# Shaping a minibinder against YbaB

The target is YbaB, a DNA-binding protein from Actinomycetes. Its binding site runs along a long helix near the N-terminus and extends onto a nearby loop and a C-terminal region of helices and turns. The binder has 73 residues, folded into two helices joined by a loop.

Target sequence: MAQTADRDGNRALRARLDDVYGQYQRLRSDLDQIQRRLTDLRATAESADGLIRATVGPRGQLVDLHLDRHIHRDLDPTELSREIVATTAAAAAKATAEIERLMAGYLPADSGPMRFLRDDDLGSLLSRQDAAVREAGRDGE

Starting binder sequence: MSYSSSLFFLLLFFLHQVQARFAEKLKEIYEEIRDSPGLSEEEKEELMERARRIMEEENEYIKEMIEKFKKVL

The predicted pose of the binder on its target:
């Protein structure tokens, strides 16, 4: 039996809303994973002699520092300070490299987020973003 | 050795692009619902309200994600 235009139109519009919501939820899952992996990221480096080990978080912030029990026998305070700074910098460089590797997995042209963005010109989206959010908010009143 | 604001800005720009593209898709559907000749006023109101709720949920999620990235980067 033929369906009325009202029923077919309603089902088509519902399906489009469900599809857009599904796209949003898949993208949300990817973004949640990126956020968790960045939050948990740690990178560790050692000094050349193995007497210093530094661990940093995503900002390069020092979160753990280990000094050999007898390091004072090998390094005076000025040398120790320099080696701590150098080791911490090496750990930060590793953290940066790991973040770049992580983001590269989500920025390739065929990734879900990038496919979602490719449907339109990048420059024009900034202008439409402001208009679309404001219009949707007013209509929702 | 700290991360530059470039990485945070790039990620913020990316999130805003996602938000804009999603809002554009929902706005197109919202307008099609509003202008549909075949839907009753009750059907239009229901579907437009659903579209509005989806938009609000997405906007709130993006706000929360921006704040989480601020804490990490």
């Amino acid at each position: 039996m033929a369906q009325t235009a009202d029923r077919d139109g309603n089902r088509a519009l519902r399906a489009r809303l469900d599809d857009v919501y599904g796209q949003y939820q898949r993208l949300r899952s990817d973004l949640d994973q990126i956020q968790r992996r960045l939050t948990d990221l740690r990178a560790t480096a050692e000094s050349a002699d193995g007497l210093i080990r530094a661990t940093v978080g995503p900002r390069g912030q020092l979160v753990d520092l280990h000094l050999d029990r007898h390091i004072h026998r090998d390094l005076d305070p000025t040398e120790l300070s320099r080696e701590i700074v150098a080791t911490t910098a090496a750990a930060a460089a590793k953290a940066t490299a790991e973040i770049e590797r992580l983001m590269a997995g989500y920025l390739p042209a065929d990734s879900g987020p990038m496919r979602f963005l490719r449907d339109d010109d990048l420059g024009s989206l900034l202008s439409r973003q402001d208009a679309a959010v404001r219009e949707a908010g007013r209509d929702g009143e | 050795m700290s991360y530059s604001s470039s990485l945070f800005f790039l990620l913020l720009f990316f999130l805003h692009q996602v938000q804009a593209r999603f809002a554009e898709k929902l706005k197109e559907i919202y307008e099609e619902i509003r202008d549909s000749p075949g839907l009753s006023e009750e059907e239009k109101e229901e579907l437009m309200e659903r579209a509005r709720r989806i938009m609000e949920e997405e906007n709130e999620y993006i706000k929360e994600m921006i704040e989480k990235f601020k804490k990490v980067l």

All structures and binding effects here are computed, and none has been tested by experiment. Swaps are always in the binder, and each variant is compared with the baseline, the best design up to that point.

## The binder's helices and connecting loop

Consider F9L with L10A, a pair predicted to improve binding. Neither original side chain has a steady partner. Afterwards, binder A10 rests against target P113 and L117, while L9 grazes target L122. Smaller side chains may let the first helix settle against this hydrophobic patch, though the credit cannot be divided. This variant becomes the baseline.

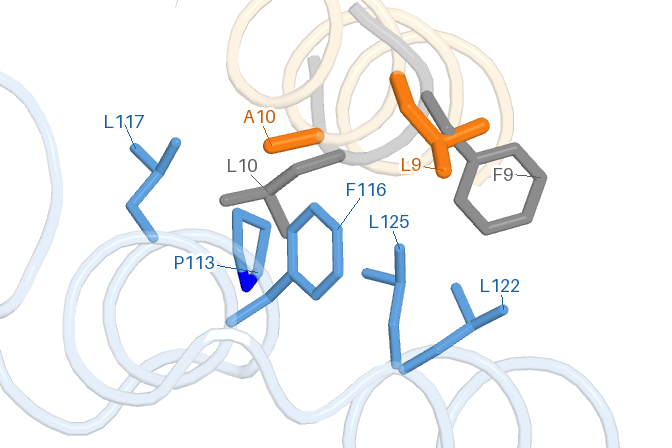
L10A and F9L near target P113, L117 and L122, with old side chains gray, new ones orange and target residues blue, and the old binder laid onto the new pose. Dashes in these pictures mark polar contacts in a single prediction; the description keeps to bonds found in a majority of the models.

All told, the E43R and K71R variant is predicted to bind much more weakly. In the baseline, binder E43 hydrogen-bonds to target N10, and K71 makes a backbone hydrogen bond with target R59. Adding arginine near the target's own arginines could be unfavorable, but the variant has no reliable modelled placement, so the cause is uncertain.

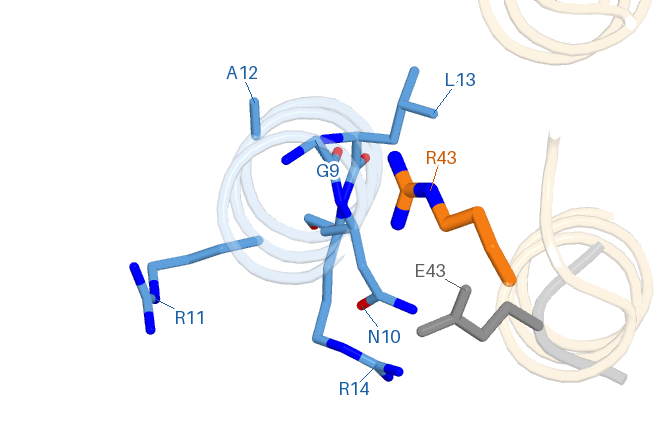
E43R near target N10, R11 and R14, with the variant laid onto the earlier design's pose.

As far as predicted binding goes, R50Y with M65F is detrimental. Binder Y50 removes a like-charge encounter with target R14, but trades a salt bridge to target D18 for a hydrogen bond. Binder F65 keeps target L31 and loses methionine's reach to D32 and Q35. The lost charge pairing or the stiffer ring could be responsible.

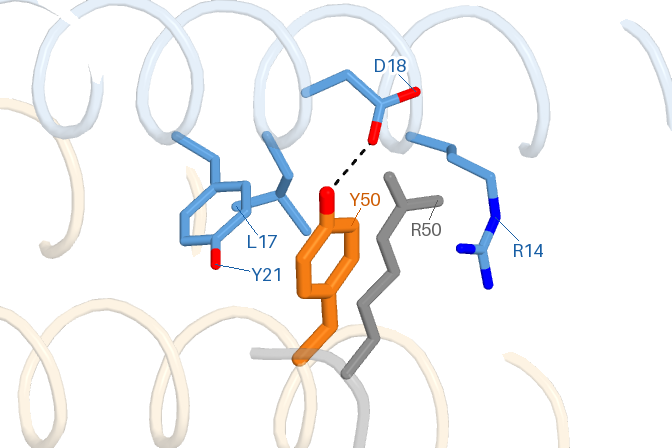
R50Y beside target R14, L17, D18 and Y21.

Consider I33Q with M65Q, which is expected to weaken binding sharply. Binder I33 normally covers target L13, and M65 lies across target L31, D32 and Q35. Polar amides are plausibly poor covers for those leucines, although the variant's position on the target is too uncertain to read new contacts.

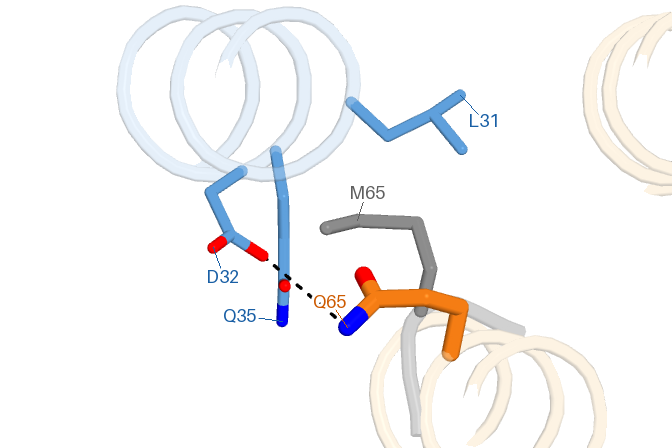
M65Q near target L31, D32 and Q35.

All told, the F22W and K25V variant binds more weakly in the prediction. Binder W22 retains phenylalanine's contacts with target V20, Q23 and Y24 and adds L27. Binder V25, however, cannot make lysine's hydrogen bond to target Q23 and only brushes V20. The larger ring apparently does not make up for that loss, and may carry its own cost.

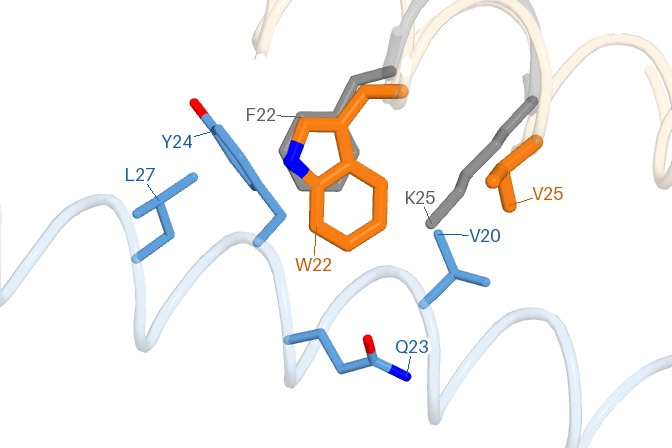
F22W and K25V beside target V20, Q23, Y24 and L27.

For predicted binding, E58H with K68R is strongly detrimental. Binder H58 sits against target Y24 as glutamate does, and R68 keeps target Q35 while adding a salt bridge to D32. Elsewhere, binder F22 and L47 lose target Q23 and L13, respectively. These contacts do not explain so large a drop.

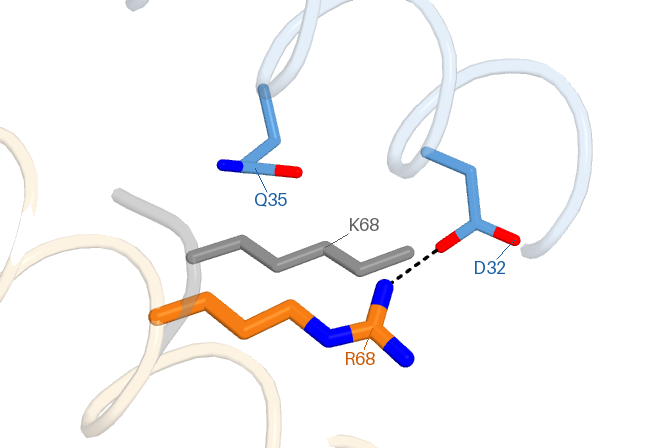
K68R beside target D32 and Q35.

Consider L39Y with E46D, which tends to worsen modelled binding. In the binder's loop, Y39 keeps leucine's contact with target N10, hydrogen-bonds to its backbone and reaches L13. The shorter binder D46 loses the salt bridge to target R14, and L47 slips off target L13. The tyrosine may disturb its neighbors, but the two swaps cannot be separated.

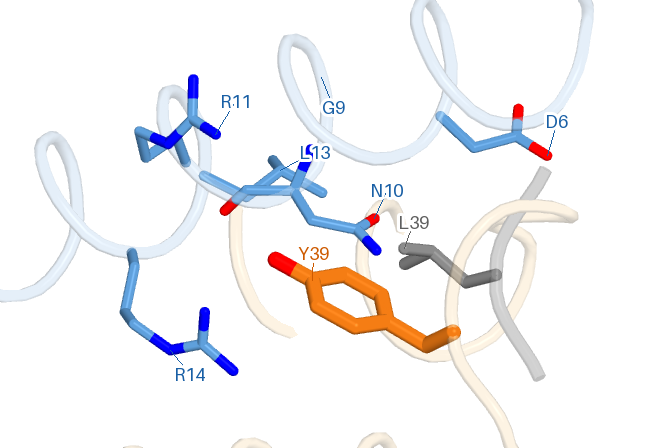
L39Y near target N10, L13 and R14.

The baseline still carries only F9L and L10A.

## The two ends of the binder and their surroundings

All told, the S6R and V72I variant is predicted to bind more strongly. Binder S6 merely touches target F116. Arginine keeps that contact, hydrogen-bonds to the backbone of target L117 and forms a salt bridge with D120. Binder I72 retains valine's contacts with target L38, T39 and R59 and extends to Q35 and P58. Both changes look complementary to the target, and both enter the new baseline.

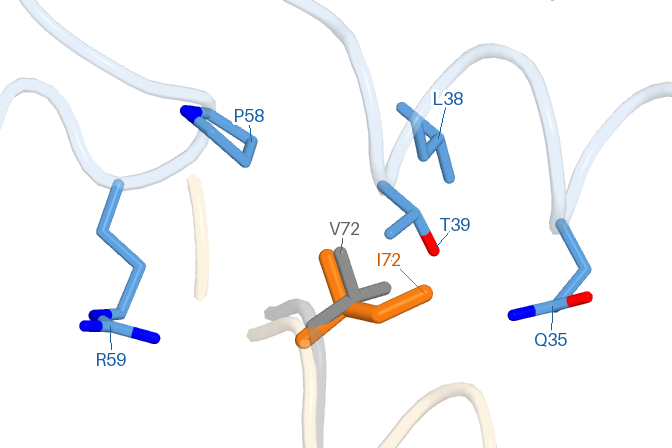
V72I among target Q35, L38, T39, P58 and R59.

As far as computed binding goes, H16E with I72W is very detrimental. Binder position 16, previously without a steady partner, gains a salt bridge to target R128. Binder W72 holds target L38, P58 and R59 but leaves Q35 and T39, and neighboring F69 loses target L38. Tryptophan may be too bulky for a corner that accommodates valine and isoleucine.

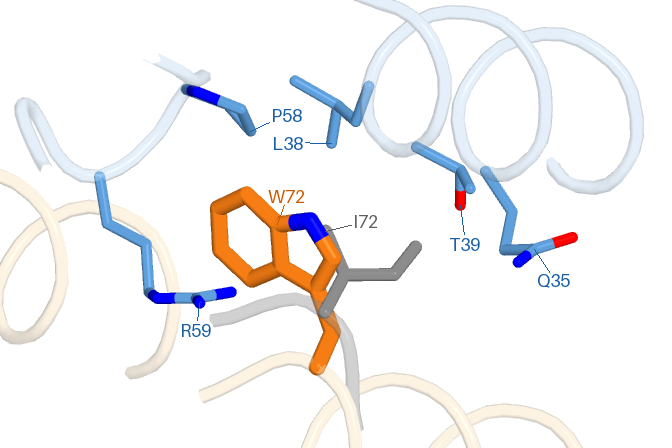
I72W among target Q35, L38, T39, P58 and R59.

Consider E46M with M65H, which leaves predicted binding about the same. Binder M46 gives up the salt bridge to target R14. Binder H65 stays on target L31 and exchanges contact with Q35 for a hydrogen bond to D32. Either the bridge matters little or the histidine compensates. Neither swap is kept.

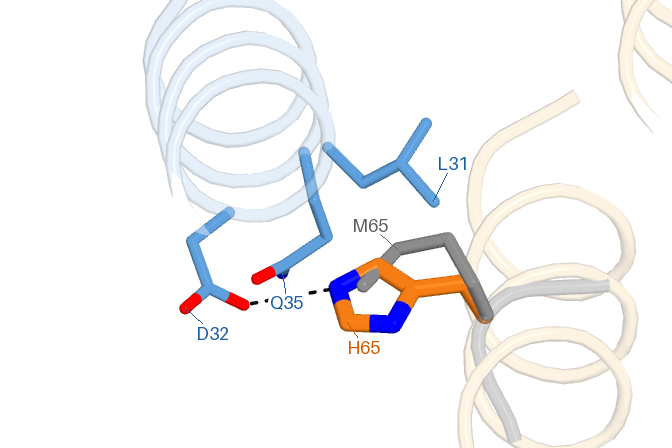
M65H beside target L31, D32 and Q35.

All told, the E43W and L73Q variant is expected to bind more weakly. Binder E43, which now only skims target N10, becomes a ring against target D6, R7 and N10. Binder Q73 turns light contact with target P58 and R59 into a backbone hydrogen bond with R59. Meanwhile, binder L7 loses target M103 and I72 loses target Q35, so gains at the rim may cost more useful packing.

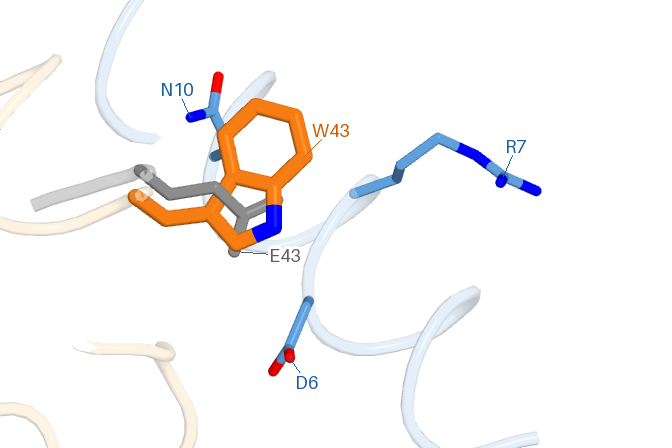
E43W beside target D6, R7 and N10.

In the predictions, R6N with F69K is highly detrimental to binding. Binder N6 loses arginine's hold on target F116, L117 and D120. Binder K69 hardly reaches target Q35, whereas phenylalanine covers I34, Q35 and L38. The binder also shifts on the target, as might follow from loosening both ends together.

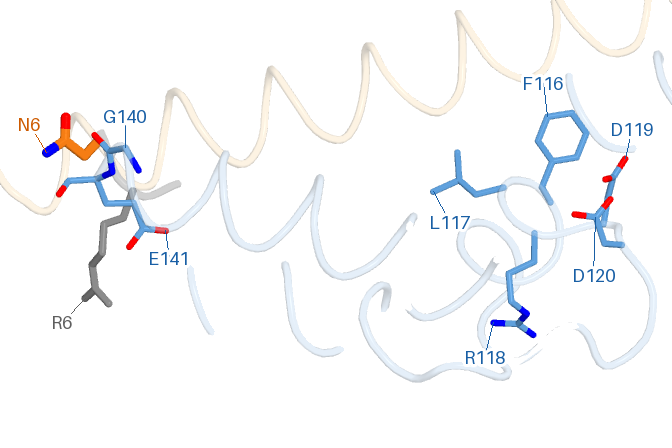
R6N near target F116, L117 and D120.

## The first helix and the hydrophobic patches

Consider Y3L with Q17E, a pair predicted to worsen binding. Binder L3 keeps target T96 and I99 but misses E100 and L117, which the larger tyrosine reaches. Binder E17 loses glutamine's contact with target P113. Reduced coverage of the target's C-terminal region is a reasonable explanation.

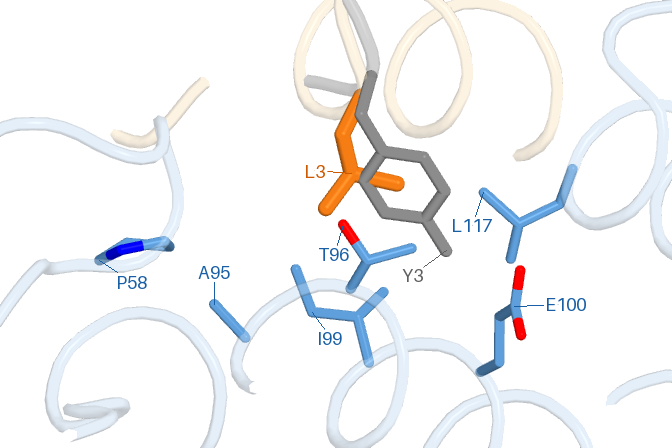
Y3L near target T96, I99, E100 and L117.

All told, the A10V and Q17E variant shows little change in predicted binding. Binder V10 adds target F116 to alanine's contact with P113, while E17 moves from target P113 to V133. Since Q17E is tolerated here, Y3L becomes the likelier cause of the previous decline, unless valine is masking a penalty. The baseline stands.

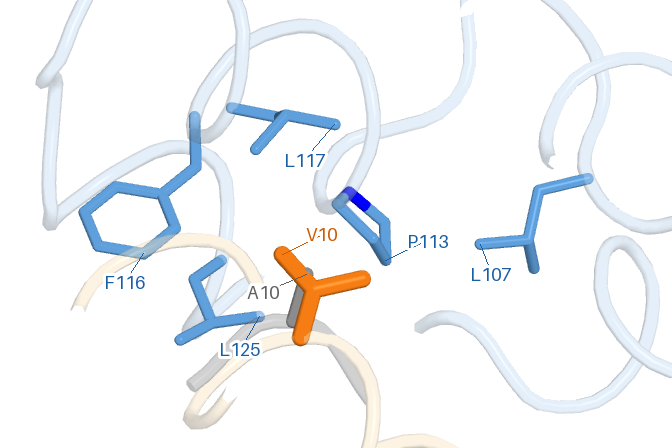
A10V beside target P113, F116 and L117.

As far as modelled binding goes, A10F with R50Y is detrimental. Binder F10 spreads from target P113 onto M103, L107, M114, F116 and L117, but binder Y3 loses target T96, I99 and E100. The ring may displace the start of the helix. Binder Y50 again forfeits the salt bridge to target D18, so either swap could contribute.

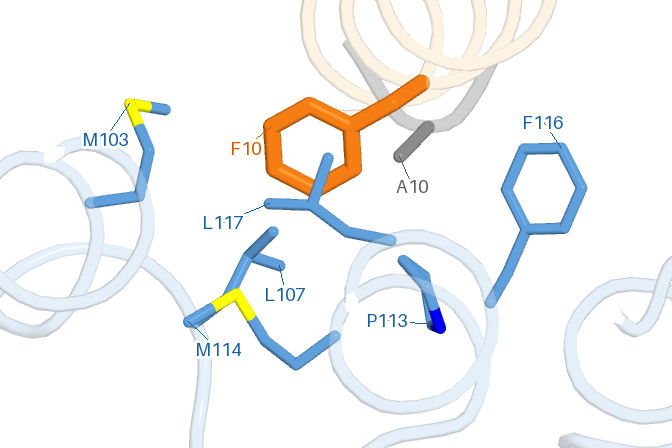
A10F among target M103, L107, P113, M114, F116 and L117.

Consider L11Y with F13H, which is predicted to weaken binding greatly. Binder Y11 still meets target M103, but H13 loses phenylalanine's contacts with target L125 and R128. The binder moves, and its L7 separates from target L38 and M103. Extra bulk at 11 and greater polarity at 13 may both suit this hydrophobic face poorly.

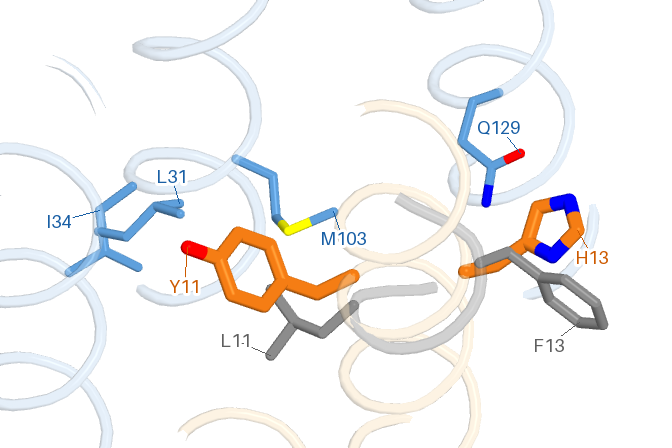
L11Y and F13H with target L31, I34, M103 and Q129, the old binder laid onto the new pose.

All told, the Q17H and A51Y variant is computed to bind more weakly. Binder H17 loses contact with target P113, and Y51 only grazes target L17, just as alanine does. The Q17E and A10V variant tolerates losing that same contact, so the contacts offer no clear explanation.

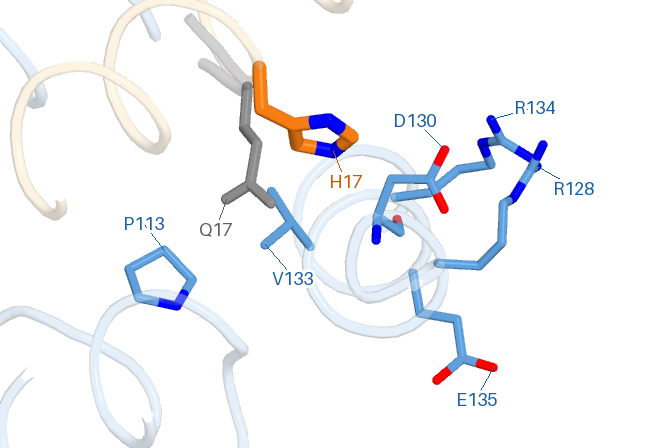
Q17H near target P113, R128 and V133.

For predicted binding, E46L with F69L is roughly neutral. Binder L46 drops the salt bridge to target R14, again with no net penalty. Binder L69 keeps target Q35 but loses I34 and L38, and I72 loses target Q35 and P58. Full aromatic coverage at 69 therefore seems dispensable, at least with leucine in its place. These swaps are not retained.

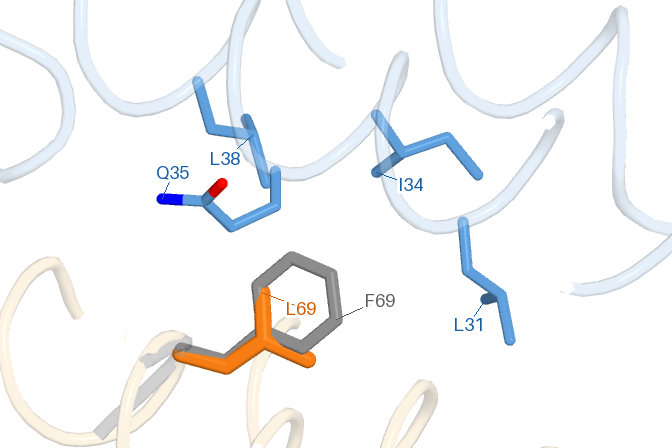
F69L beside target L31, I34, Q35 and L38.

Consider R6K with A10P, which tends to worsen predicted binding. Binder K6 preserves the charge, yet only brushes target F116 and D120, losing the salt bridge and the hydrogen bond to target L117. Binder P10 adds target F116 and L117 to P113, but proline lacks the backbone NH a helix needs. Binder Y3 also leaves target I99, E100 and L117, consistent with a disturbed helix start.

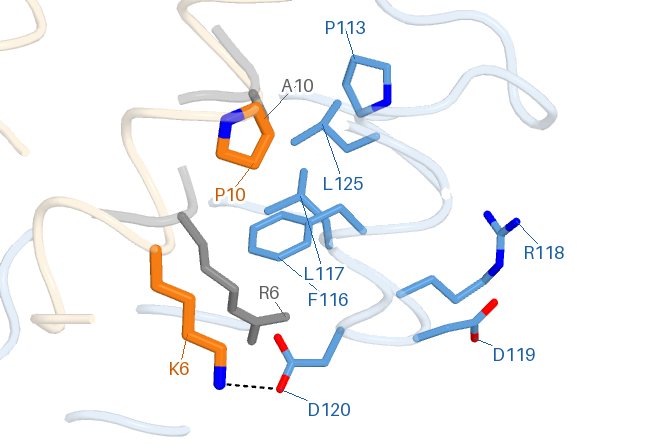
R6K and A10P near target P113, F116, L117 and D120.

## What this target wants from a binder

The best design carries S6R, F9L, L10A and V72I, and is predicted to bind far better than the starting binder, with a confidently modelled interface.

Final binder sequence: MSYSSRLFLALLFFLHQVQARFAEKLKEIYEEIRDSPGLSEEEKEELMERARRIMEEENEYIKEMIEKFKKIL

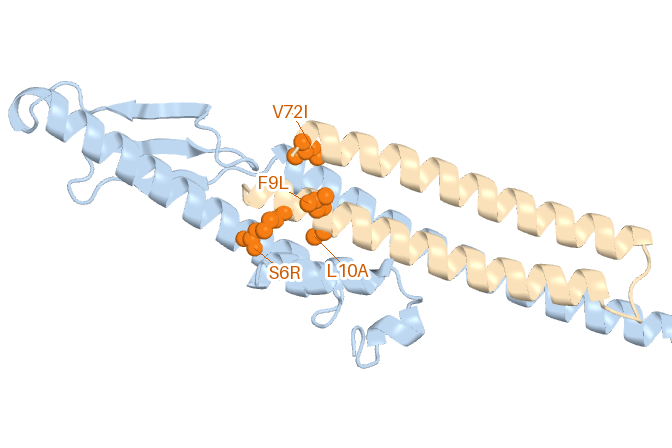
The final complex, with the target pale blue, the binder pale orange and side chains that differ from the start as orange spheres.

Because the swaps come in pairs, preferences at single positions remain inferences. Near the binder's N-terminus, the predictions favor arginine at 6, reaching target D120 and the L117 backbone, and a small side chain, alanine or valine, at 10 against target P113. Binder Y3, L7, L9, L11, F13 and F14 supply the surrounding hydrophobic cover, and are best left aromatic or aliphatic as they are.

Along the target's long helix, the favored design keeps binder I33 on target L13, F22 on V20 and Y24, K25 bonded to Q23, and R50 paired with D18. Binder E57 and Y61, never varied, engage target Y21, Y24, R28 and D32. The salt bridge from binder E46 appears optional. Toward the C-terminus, the predictions accept methionine or histidine at 65 and phenylalanine or leucine at 69, and favor isoleucine at 72, against target L38 and P58.

They argue against large rings at 10 and 72, proline in the first helix, and polar replacements at 13, 33 and 69. A new salt bridge or a broader contact is not enough to improve predicted binding, so check what the rest of the interface gives up to make room for it.